The target is a DUF6966 domain-containing protein from Mycoavidus.

Target sequence: MTQAEDIKLILIEMLALLKLSNAKEWEKTIQKLSYEILDIPNETKREILSLYGGMGSLNDLILHKDGYPLKKENDEFDSLKTQLYDLCREDLIVGKGKE

Starting nanobody, numbered sequentially along its chain: QVQLVESGGALVQPGGSLRLSCAASGFTFSEAYMRWYRQAPGKEREWVAAILRNGRRPTYEDSVKGRFTISRDDARNTVYLQMNSLKPEDTAVYYCAASYLEVPGSSSELILIVHWGQGTQVTVSS

Computed backbone of the complex, before any changes:
């Protein structure tokens, strides 16, 4: 229980920053993923990775409070997004050889 | 009793180096996500660096990348911040923080636990 726990921790850290920004739709999405990651890790990792593409994706999100961007919180959020992406991809690359 | 104790803050000249330490007790350090923050006078506390369990995937705020290095020694329950090429803008109180998941005694749900240190002063001045 190592990678899935790391992913859950990162999701919960991201959720805390989302709550500062009042990003309710993303809060719901991230909270759901945080509940699921320990129970169904491979499906949850694939769902997380799907959030990084397209318009309105996780990469488009800028955290605001009272109409102003939260510069330092966005820097931390970007770091968490990078850690999350990398963690979710690890097994997919290694798992190619398992049948 | 949980404790995070930062040390190593000092007065240094621009271009100098410091190594900060944060010694932890009262929780399972190897299960914790470790971070460094700083707070300059009159400013909000800001994130500086973070490192996952087992020393994996260190990350840095843009203004310190290439100058600062976060590391951890789980045998000594200590996280470090090596600070090189220091600038006056790096002057701040530096804090470590630990985050980990725990089941509360009366619950089966995991919750995020966060602990903060007391801080150590770094002053970069000519």

All structures and changes in binding described here are computed predictions rather than laboratory measurements.

## Mutant 1: E31D and V103R

With E31D in CDR1 and V103R in CDR3, the nanobody is predicted to bind more tightly than the starting design. Its Glu31 has no lasting contact with the target, whereas the shorter Asp31 rests against target Met1. Position 103 finds no steady partner as either valine or arginine. Elsewhere, binder Tyr33 gains packing against target Gln83, and binder Leu112 against target Glu13. The contacts point toward Asp31, but the effects of the two edits cannot be separated. Both are carried forward.

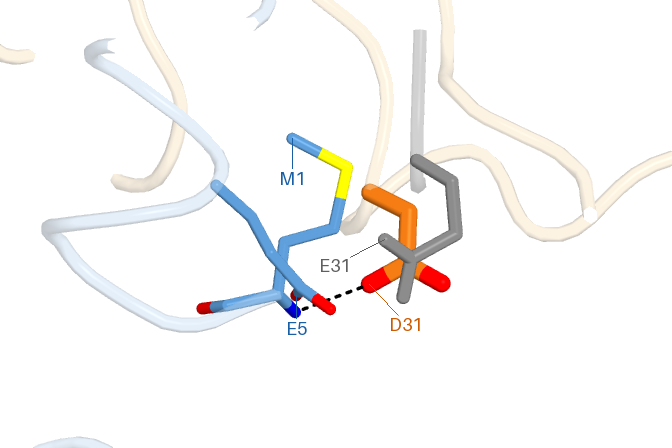
E31D is shown with the old side chain in gray, the new one in orange, and target Met1 and Glu5 in blue. These views use one predicted model apiece and draw its polar contacts as dashes; a bond that most other predictions lack is treated as absent in the text.

## Mutant 2: A50L and R56G

The CDR2 edits A50L and R56G are predicted to destabilize the complex greatly relative to the best design so far. Binder Ala50 only grazes target Gln83, while binder Arg56 forms a salt bridge with target Glu90. The mutant cannot be placed reliably on the target. Leucine may crowd the interface, and glycine gives up a charge pair and may loosen the loop, so either could be responsible. Neither is kept.

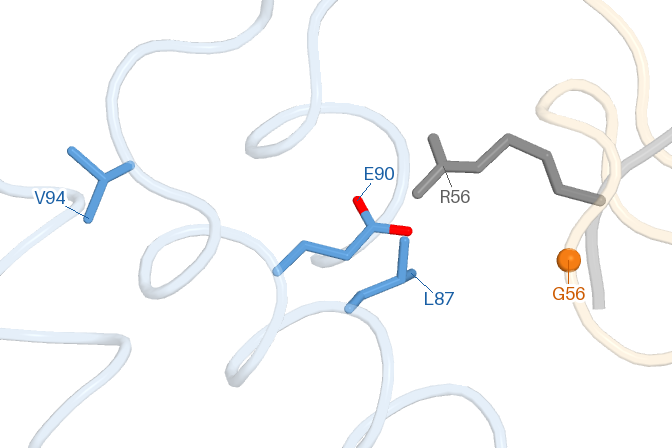
R56G is shown with target Leu87, Glu90 and Val94.

## Mutant 3: Y33W

Y33W, in CDR1, gives a mutant predicted to bind far more weakly. Binder Tyr33 lies against target Leu9, Ile10, Leu80 and Gln83, and also hydrogen bonds to that glutamine. No dependable bound arrangement emerges with tryptophan. Its larger ring probably fits poorly where these target helices meet, and it lacks tyrosine's hydroxyl. Tyr33 stays.

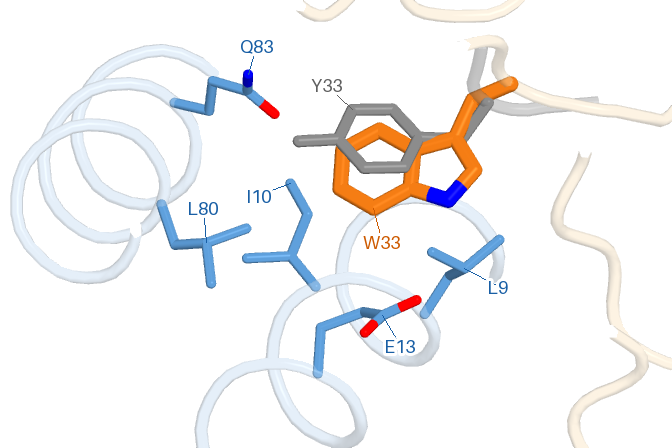
Y33W is shown among target Leu9, Ile10, Glu13, Leu80 and Gln83.

## Mutant 4: L110K

The CDR3 edit L110K leaves predicted binding about the same. Binder Leu110 packs against target Lys8, while the new lysine forms a salt bridge with target Glu5 instead. A charge pair must repay the cost of shedding water, and this one may do no more than offset the lost packing. The edit is not adopted.

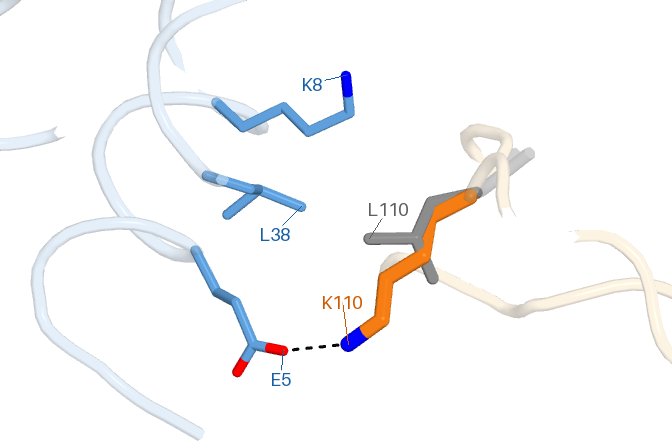
L110K appears with target Glu5, Lys8 and Leu38.

## Mutant 5: A50S

A50S, in CDR2, is predicted neither to stabilize nor to destabilize the complex appreciably. Alanine and serine both just brush target Gln83. The added hydroxyl seems small enough to be tolerated, but it makes no hydrogen bond to the target. The best design so far keeps Ala50.

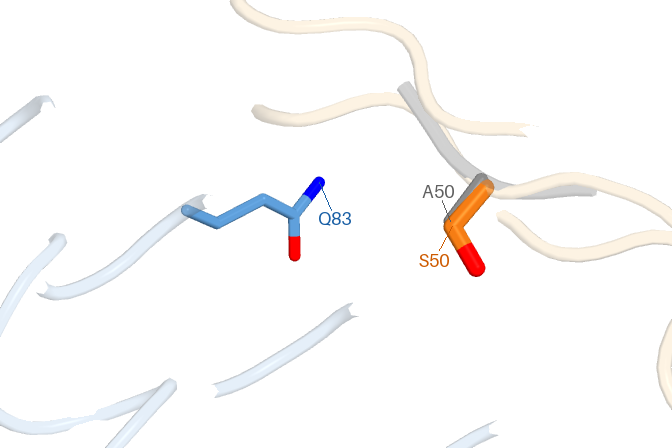
A50S is shown beside target Gln83.

## Mutant 6: S99D and L101F

Combining S99D and L101F in CDR3 is predicted to destabilize the complex severely. Binder Ser99 hydrogen bonds to target Glu13, and binder Leu101 lies along target Glu5, Lys8 and Leu9. The mutant's placement is too uncertain to reveal new contacts. Aspartate would put a negative charge beside a glutamate, and phenylalanine may be too bulky for the leucine's place, but neither edit is tested alone. Both are dropped.

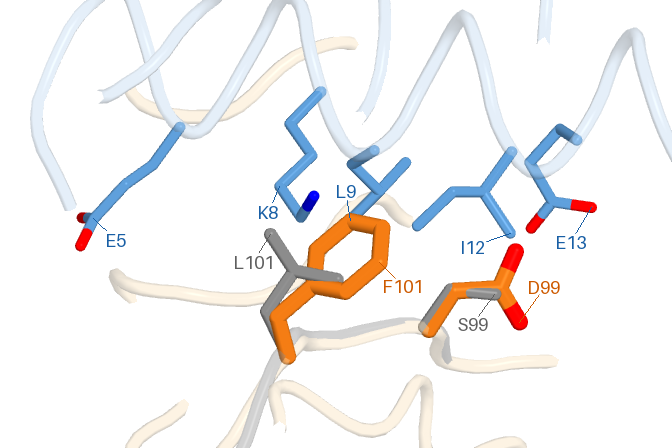
L101F and S99D are laid onto the earlier design's pose, with target Glu5, Lys8, Leu9, Ile12 and Glu13.

## Mutant 7: Y33F

With Y33F in CDR1, the nanobody is predicted to bind more weakly. Phenylalanine still touches target Leu9 and Ile10 and adds Asp6, but it loses the packing against Leu80 and Gln83 and the hydrogen bond to Gln83. Binder Arg57 also loses its salt bridge to target Glu90. Since only a hydroxyl is removed, that group probably helps hold the ring against both target helices. Tyrosine is retained.

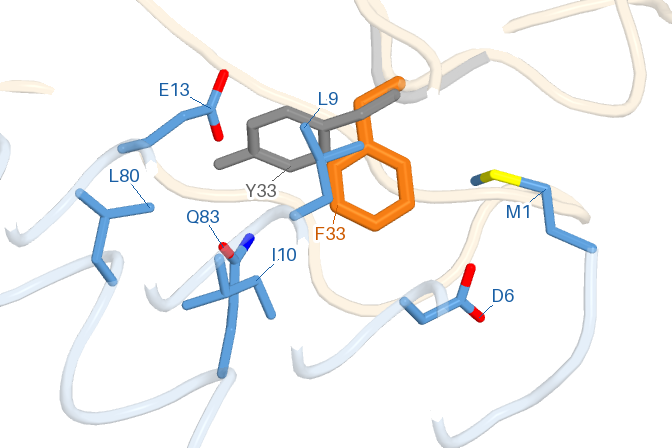
Y33F is shown with target residues including Asp6, Leu9, Ile10, Leu80 and Gln83.

## Mutant 8: Y100I

Y100I, in CDR3, is predicted to stabilize the complex. Binder Tyr100 makes only glancing contact with target Leu9, and isoleucine has no persistent target contact, so the contacts do not explain the gain. One possibility is that the beta-branched side chain favors a loop shape that suits its neighbors, Ser99 and Leu101. Ile100 joins the best design so far.

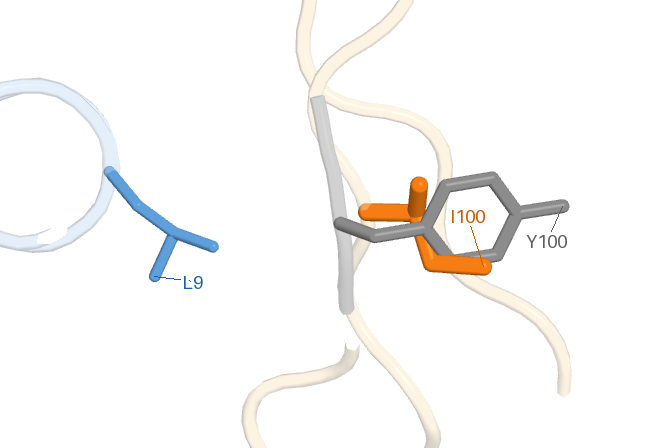
Y100I is shown with target Leu9.

## Mutant 9: R53Y

The CDR2 mutant R53Y is predicted to bind much more weakly than the best design so far. Binder Arg53 rests on target Met1 and forms salt bridges with target Glu5 and Asp6. With tyrosine, no trustworthy complex is obtained. A neutral ring presumably cannot replace a flexible, positive side chain at this acidic end of the helix. Arg53 stays.

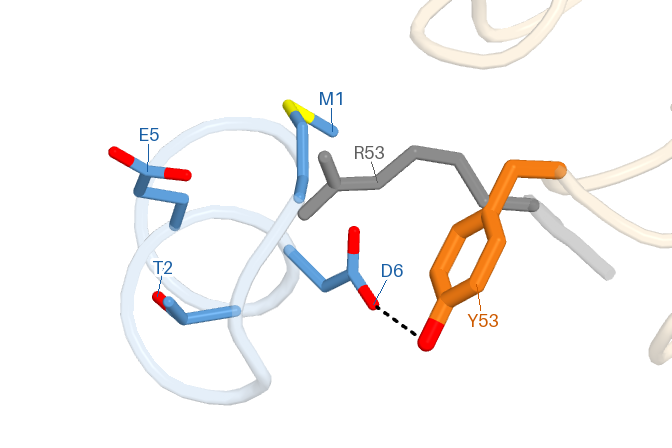
R53Y appears with target Met1, Thr2, Glu5 and Asp6.

## Mutant 10: R35Y and R53F

Together, R35Y in CDR1 and R53F in CDR2 are predicted to destabilize the complex greatly. Binder Arg35 pairs with target Glu13 and Glu76, and binder Arg53 with target Glu5 and Asp6. Neither aromatic replacement can form a salt bridge, and the mutant has no well-defined position on the target. Lost charge pairing is a likely cause, though the share due to each edit is unknown. Both arginines are retained.

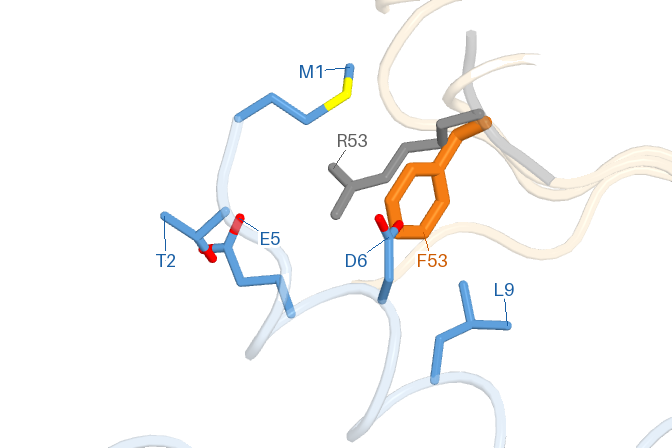
R53F is laid onto the earlier design's pose, with target Met1, Thr2, Glu5, Asp6 and Leu9.

## Mutant 11: R53W

With R53W in CDR2, the nanobody is predicted to bind far more weakly. Tryptophan offers a broad surface and a hydrogen bond donor, but no charge to pair with target Glu5 and Asp6, and the bound arrangement is again uncertain. Taken with the tyrosine result, this suggests that aromatic bulk is no substitute for arginine's charge and reach. The edit is set aside.

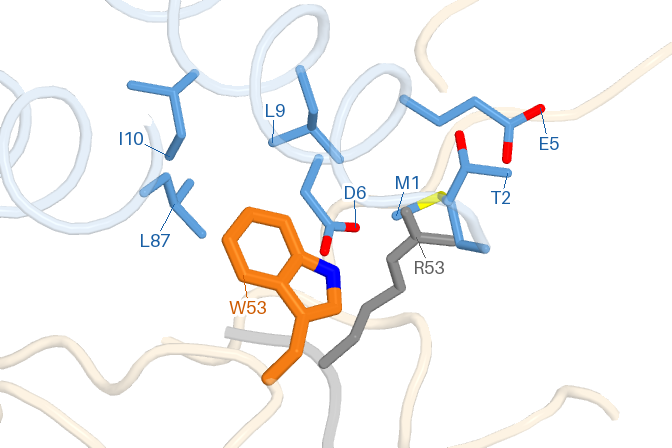
R53W is shown with target residues including Met1, Thr2, Glu5 and Asp6.

## Mutant 12: Y33F with Ile100 present

Y33F, now made in the design carrying Ile100, is predicted to destabilize the complex greatly. Binder Phe33 keeps only target Leu9 and Ile10, losing the tyrosine's contact with Leu80 and its packing and hydrogen bond with Gln83. A loss in both backgrounds strengthens the case for the hydroxyl, although the contacts do not clearly explain why this one is larger. Tyr33 remains.

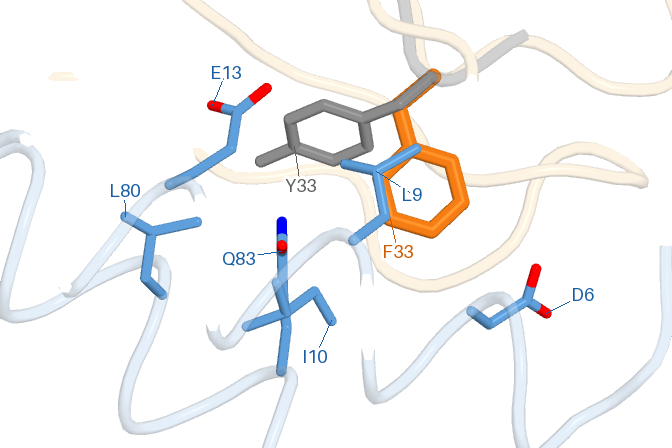
Y33F is shown among target Asp6, Leu9, Ile10, Glu13, Leu80 and Gln83.

## Mutant 13: L110D

The CDR3 edit L110D yields a mutant predicted to bind more weakly. In the best design so far, binder Leu110 touches target Lys8 and Leu38. Aspartate keeps the Lys8 contact and adds a salt bridge to it, but loses Leu38. Lysine was tolerated here in an earlier background, so the penalty may reflect aspartate's smaller nonpolar surface or its negative charge near target Glu5. Leucine is kept.

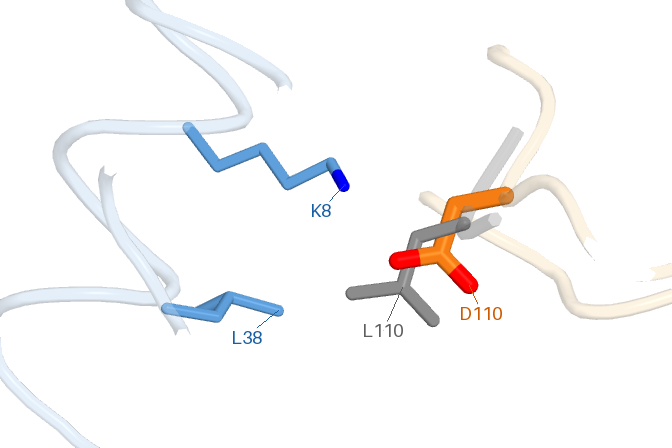
L110D is shown beside target Lys8 and Leu38.

## Mutant 14: R57V

With R57V in CDR2, the nanobody is predicted to bind more tightly. Binder Arg57 forms salt bridges with target Asp86 and Glu90 and a backbone hydrogen bond to target Gln83. Valine gives up the salt bridges, preserves the hydrogen bond, and packs against Gln83 and Asp86. Binder Asp62, in the framework, also gains a salt bridge to target Lys71. A compact side chain may settle against the helix with less loss of freedom than arginine, while neighboring Arg56 serves both target acids. Val57 is carried forward.

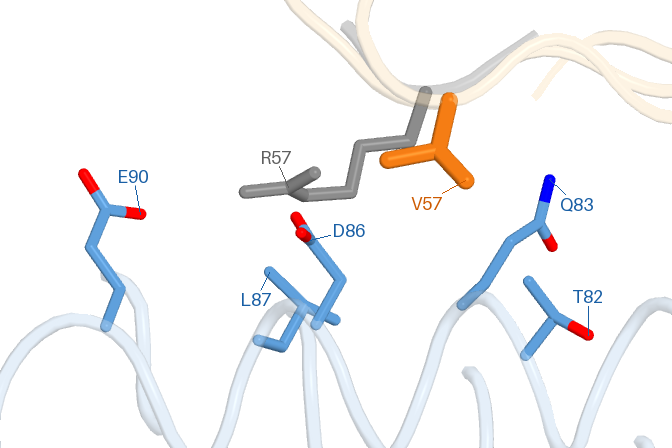
R57V appears with target Thr82, Gln83, Asp86, Leu87 and Glu90.

## Mutant 15: R56Y and S99M

R56Y in CDR2 and S99M in CDR3 are jointly predicted to destabilize the complex severely. Binder Arg56 pairs with target Asp86 and Glu90, while binder Ser99 touches target Leu9 and hydrogen bonds to Glu13. The mutant finds no convincing position on the target. Tyrosine removes a positive charge, and methionine replaces a small hydrogen bond donor with a longer nonpolar chain. Either change could account for the loss, and neither is kept.

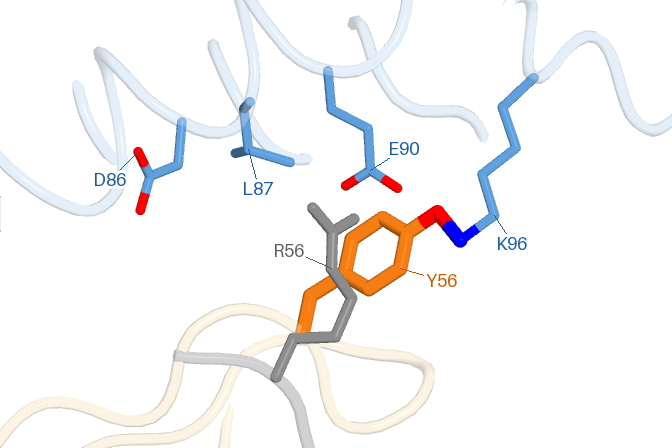
R56Y is shown with target Asp86, Leu87, Glu90 and Lys96.

## Mutant 16: L101I

The CDR3 mutant L101I is predicted to bind much more weakly. Binder Leu101 spans target Glu5, Lys8 and Leu9, whereas isoleucine reaches only Leu9. Binder Leu110 picks up target Leu38, but the salt bridge from binder Asp62 to target Lys71 disappears. Leucine and isoleucine are isomers, so shape is the likely cause: branching closer to the backbone appears to cover this helix less well. Leu101 stays.

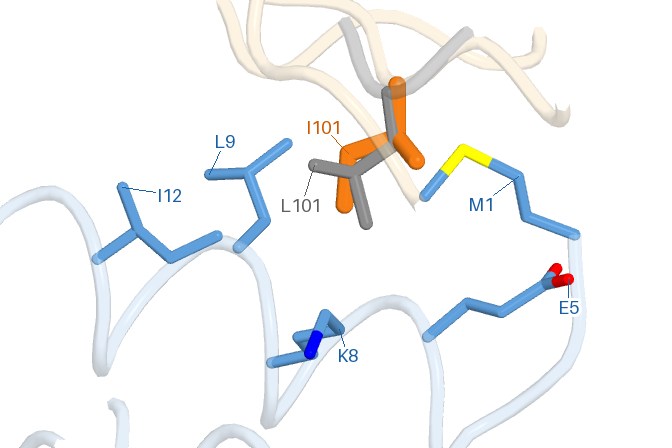
L101I is shown with target Met1, Glu5, Lys8, Leu9 and Ile12.

## Mutant 17: L112G

After L112G in CDR3, the predicted stability of the complex is essentially unchanged. Binder Leu112 lies against target Leu9, Ile12 and Glu13, while glycine scarcely reaches Ile12. Binder Tyr33 also loses target Leu9, and binder Asp62 its salt bridge to target Lys71. The contacts do not explain why these losses cost so little. The best design so far keeps its leucine.

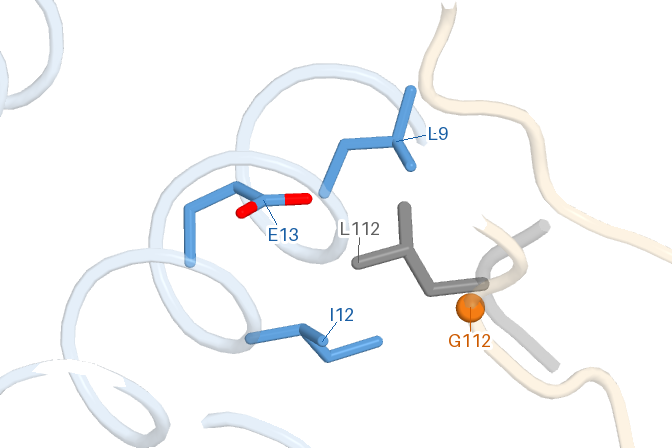
L112G appears with target Leu9, Ile12 and Glu13.

## Mutant 18: T59H and I100Y

Pairing T59H in CDR2 with I100Y in CDR3 is predicted to destabilize the complex greatly. Binder Thr59 hydrogen bonds to target Ser79 and packs against Ser79 and Gln83. Histidine loses that bond and lies against target Thr82 and Gln83. Nearby, binder Leu52 loses target Gln83, and binder Val57 loses both its backbone bond to Gln83 and its packing against target Asp86. New contacts from binder Tyr37 to target Glu76 and from binder Arg53 to the backbone of target Thr2 do not compensate.

Histidine may be displacing CDR2. However, although position 100 only skims target Leu9 in either form, I100Y reverses an earlier gain and may share responsibility. Neither edit is kept.

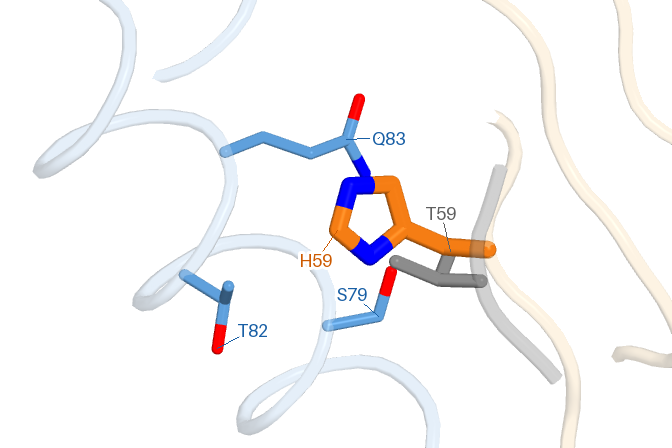
T59H is shown with target Ser79, Thr82 and Gln83.

## The resulting design

The best design overall is mutant 14, which carries E31D, R57V, Y100I and V103R. Its interface is modelled with confidence, and it is predicted to bind far more tightly than the starting nanobody.

Final sequence: QVQLVESGGALVQPGGSLRLSCAASGFTFSDAYMRWYRQAPGKEREWVAAILRNGRVPTYEDSVKGRFTISRDDARNTVYLQMNSLKPEDTAVYYCAASILERPGSSSELILIVHWGQGTQVTVSS

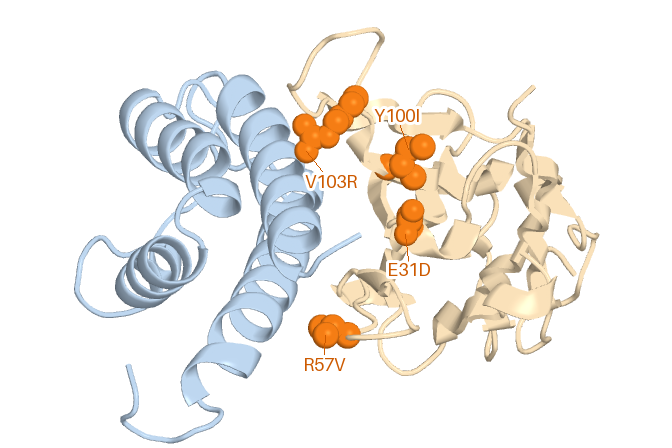
The whole final complex is shown with the target in pale blue, the binder in pale orange, and side chains that differ from the start as orange spheres.

## What this target wants from a binder

The predictions favor a closely fitted nonpolar center with positive charges facing the target's acidic patches. At the center, binder Tyr33 supplies a ring for target Leu9, Ile10 and Leu80 and a hydroxyl for Gln83, while binder Leu101 has the shape to cover target Glu5, Lys8 and Leu9. Binder Arg53 is strongly favored beside target Asp6. The predictions also support keeping binder Arg35 opposite target Glu13 and Glu76, Arg56 opposite target Asp86 and Glu90, and the small hydroxyl residues Thr59 and Ser99 opposite target Ser79 and Glu13, although these four positions are changed only in paired edits.

Compact valine is favored over arginine at binder position 57, and isoleucine over tyrosine at 100. Serine at 50, lysine at 110 and glycine at 112 are tolerated without benefit. The predictions argue against enlarging Tyr33 or removing its hydroxyl, putting an aromatic ring at 53, moving the branch point of Leu101, or placing aspartate at 110, where even a new salt bridge comes with weaker predicted binding.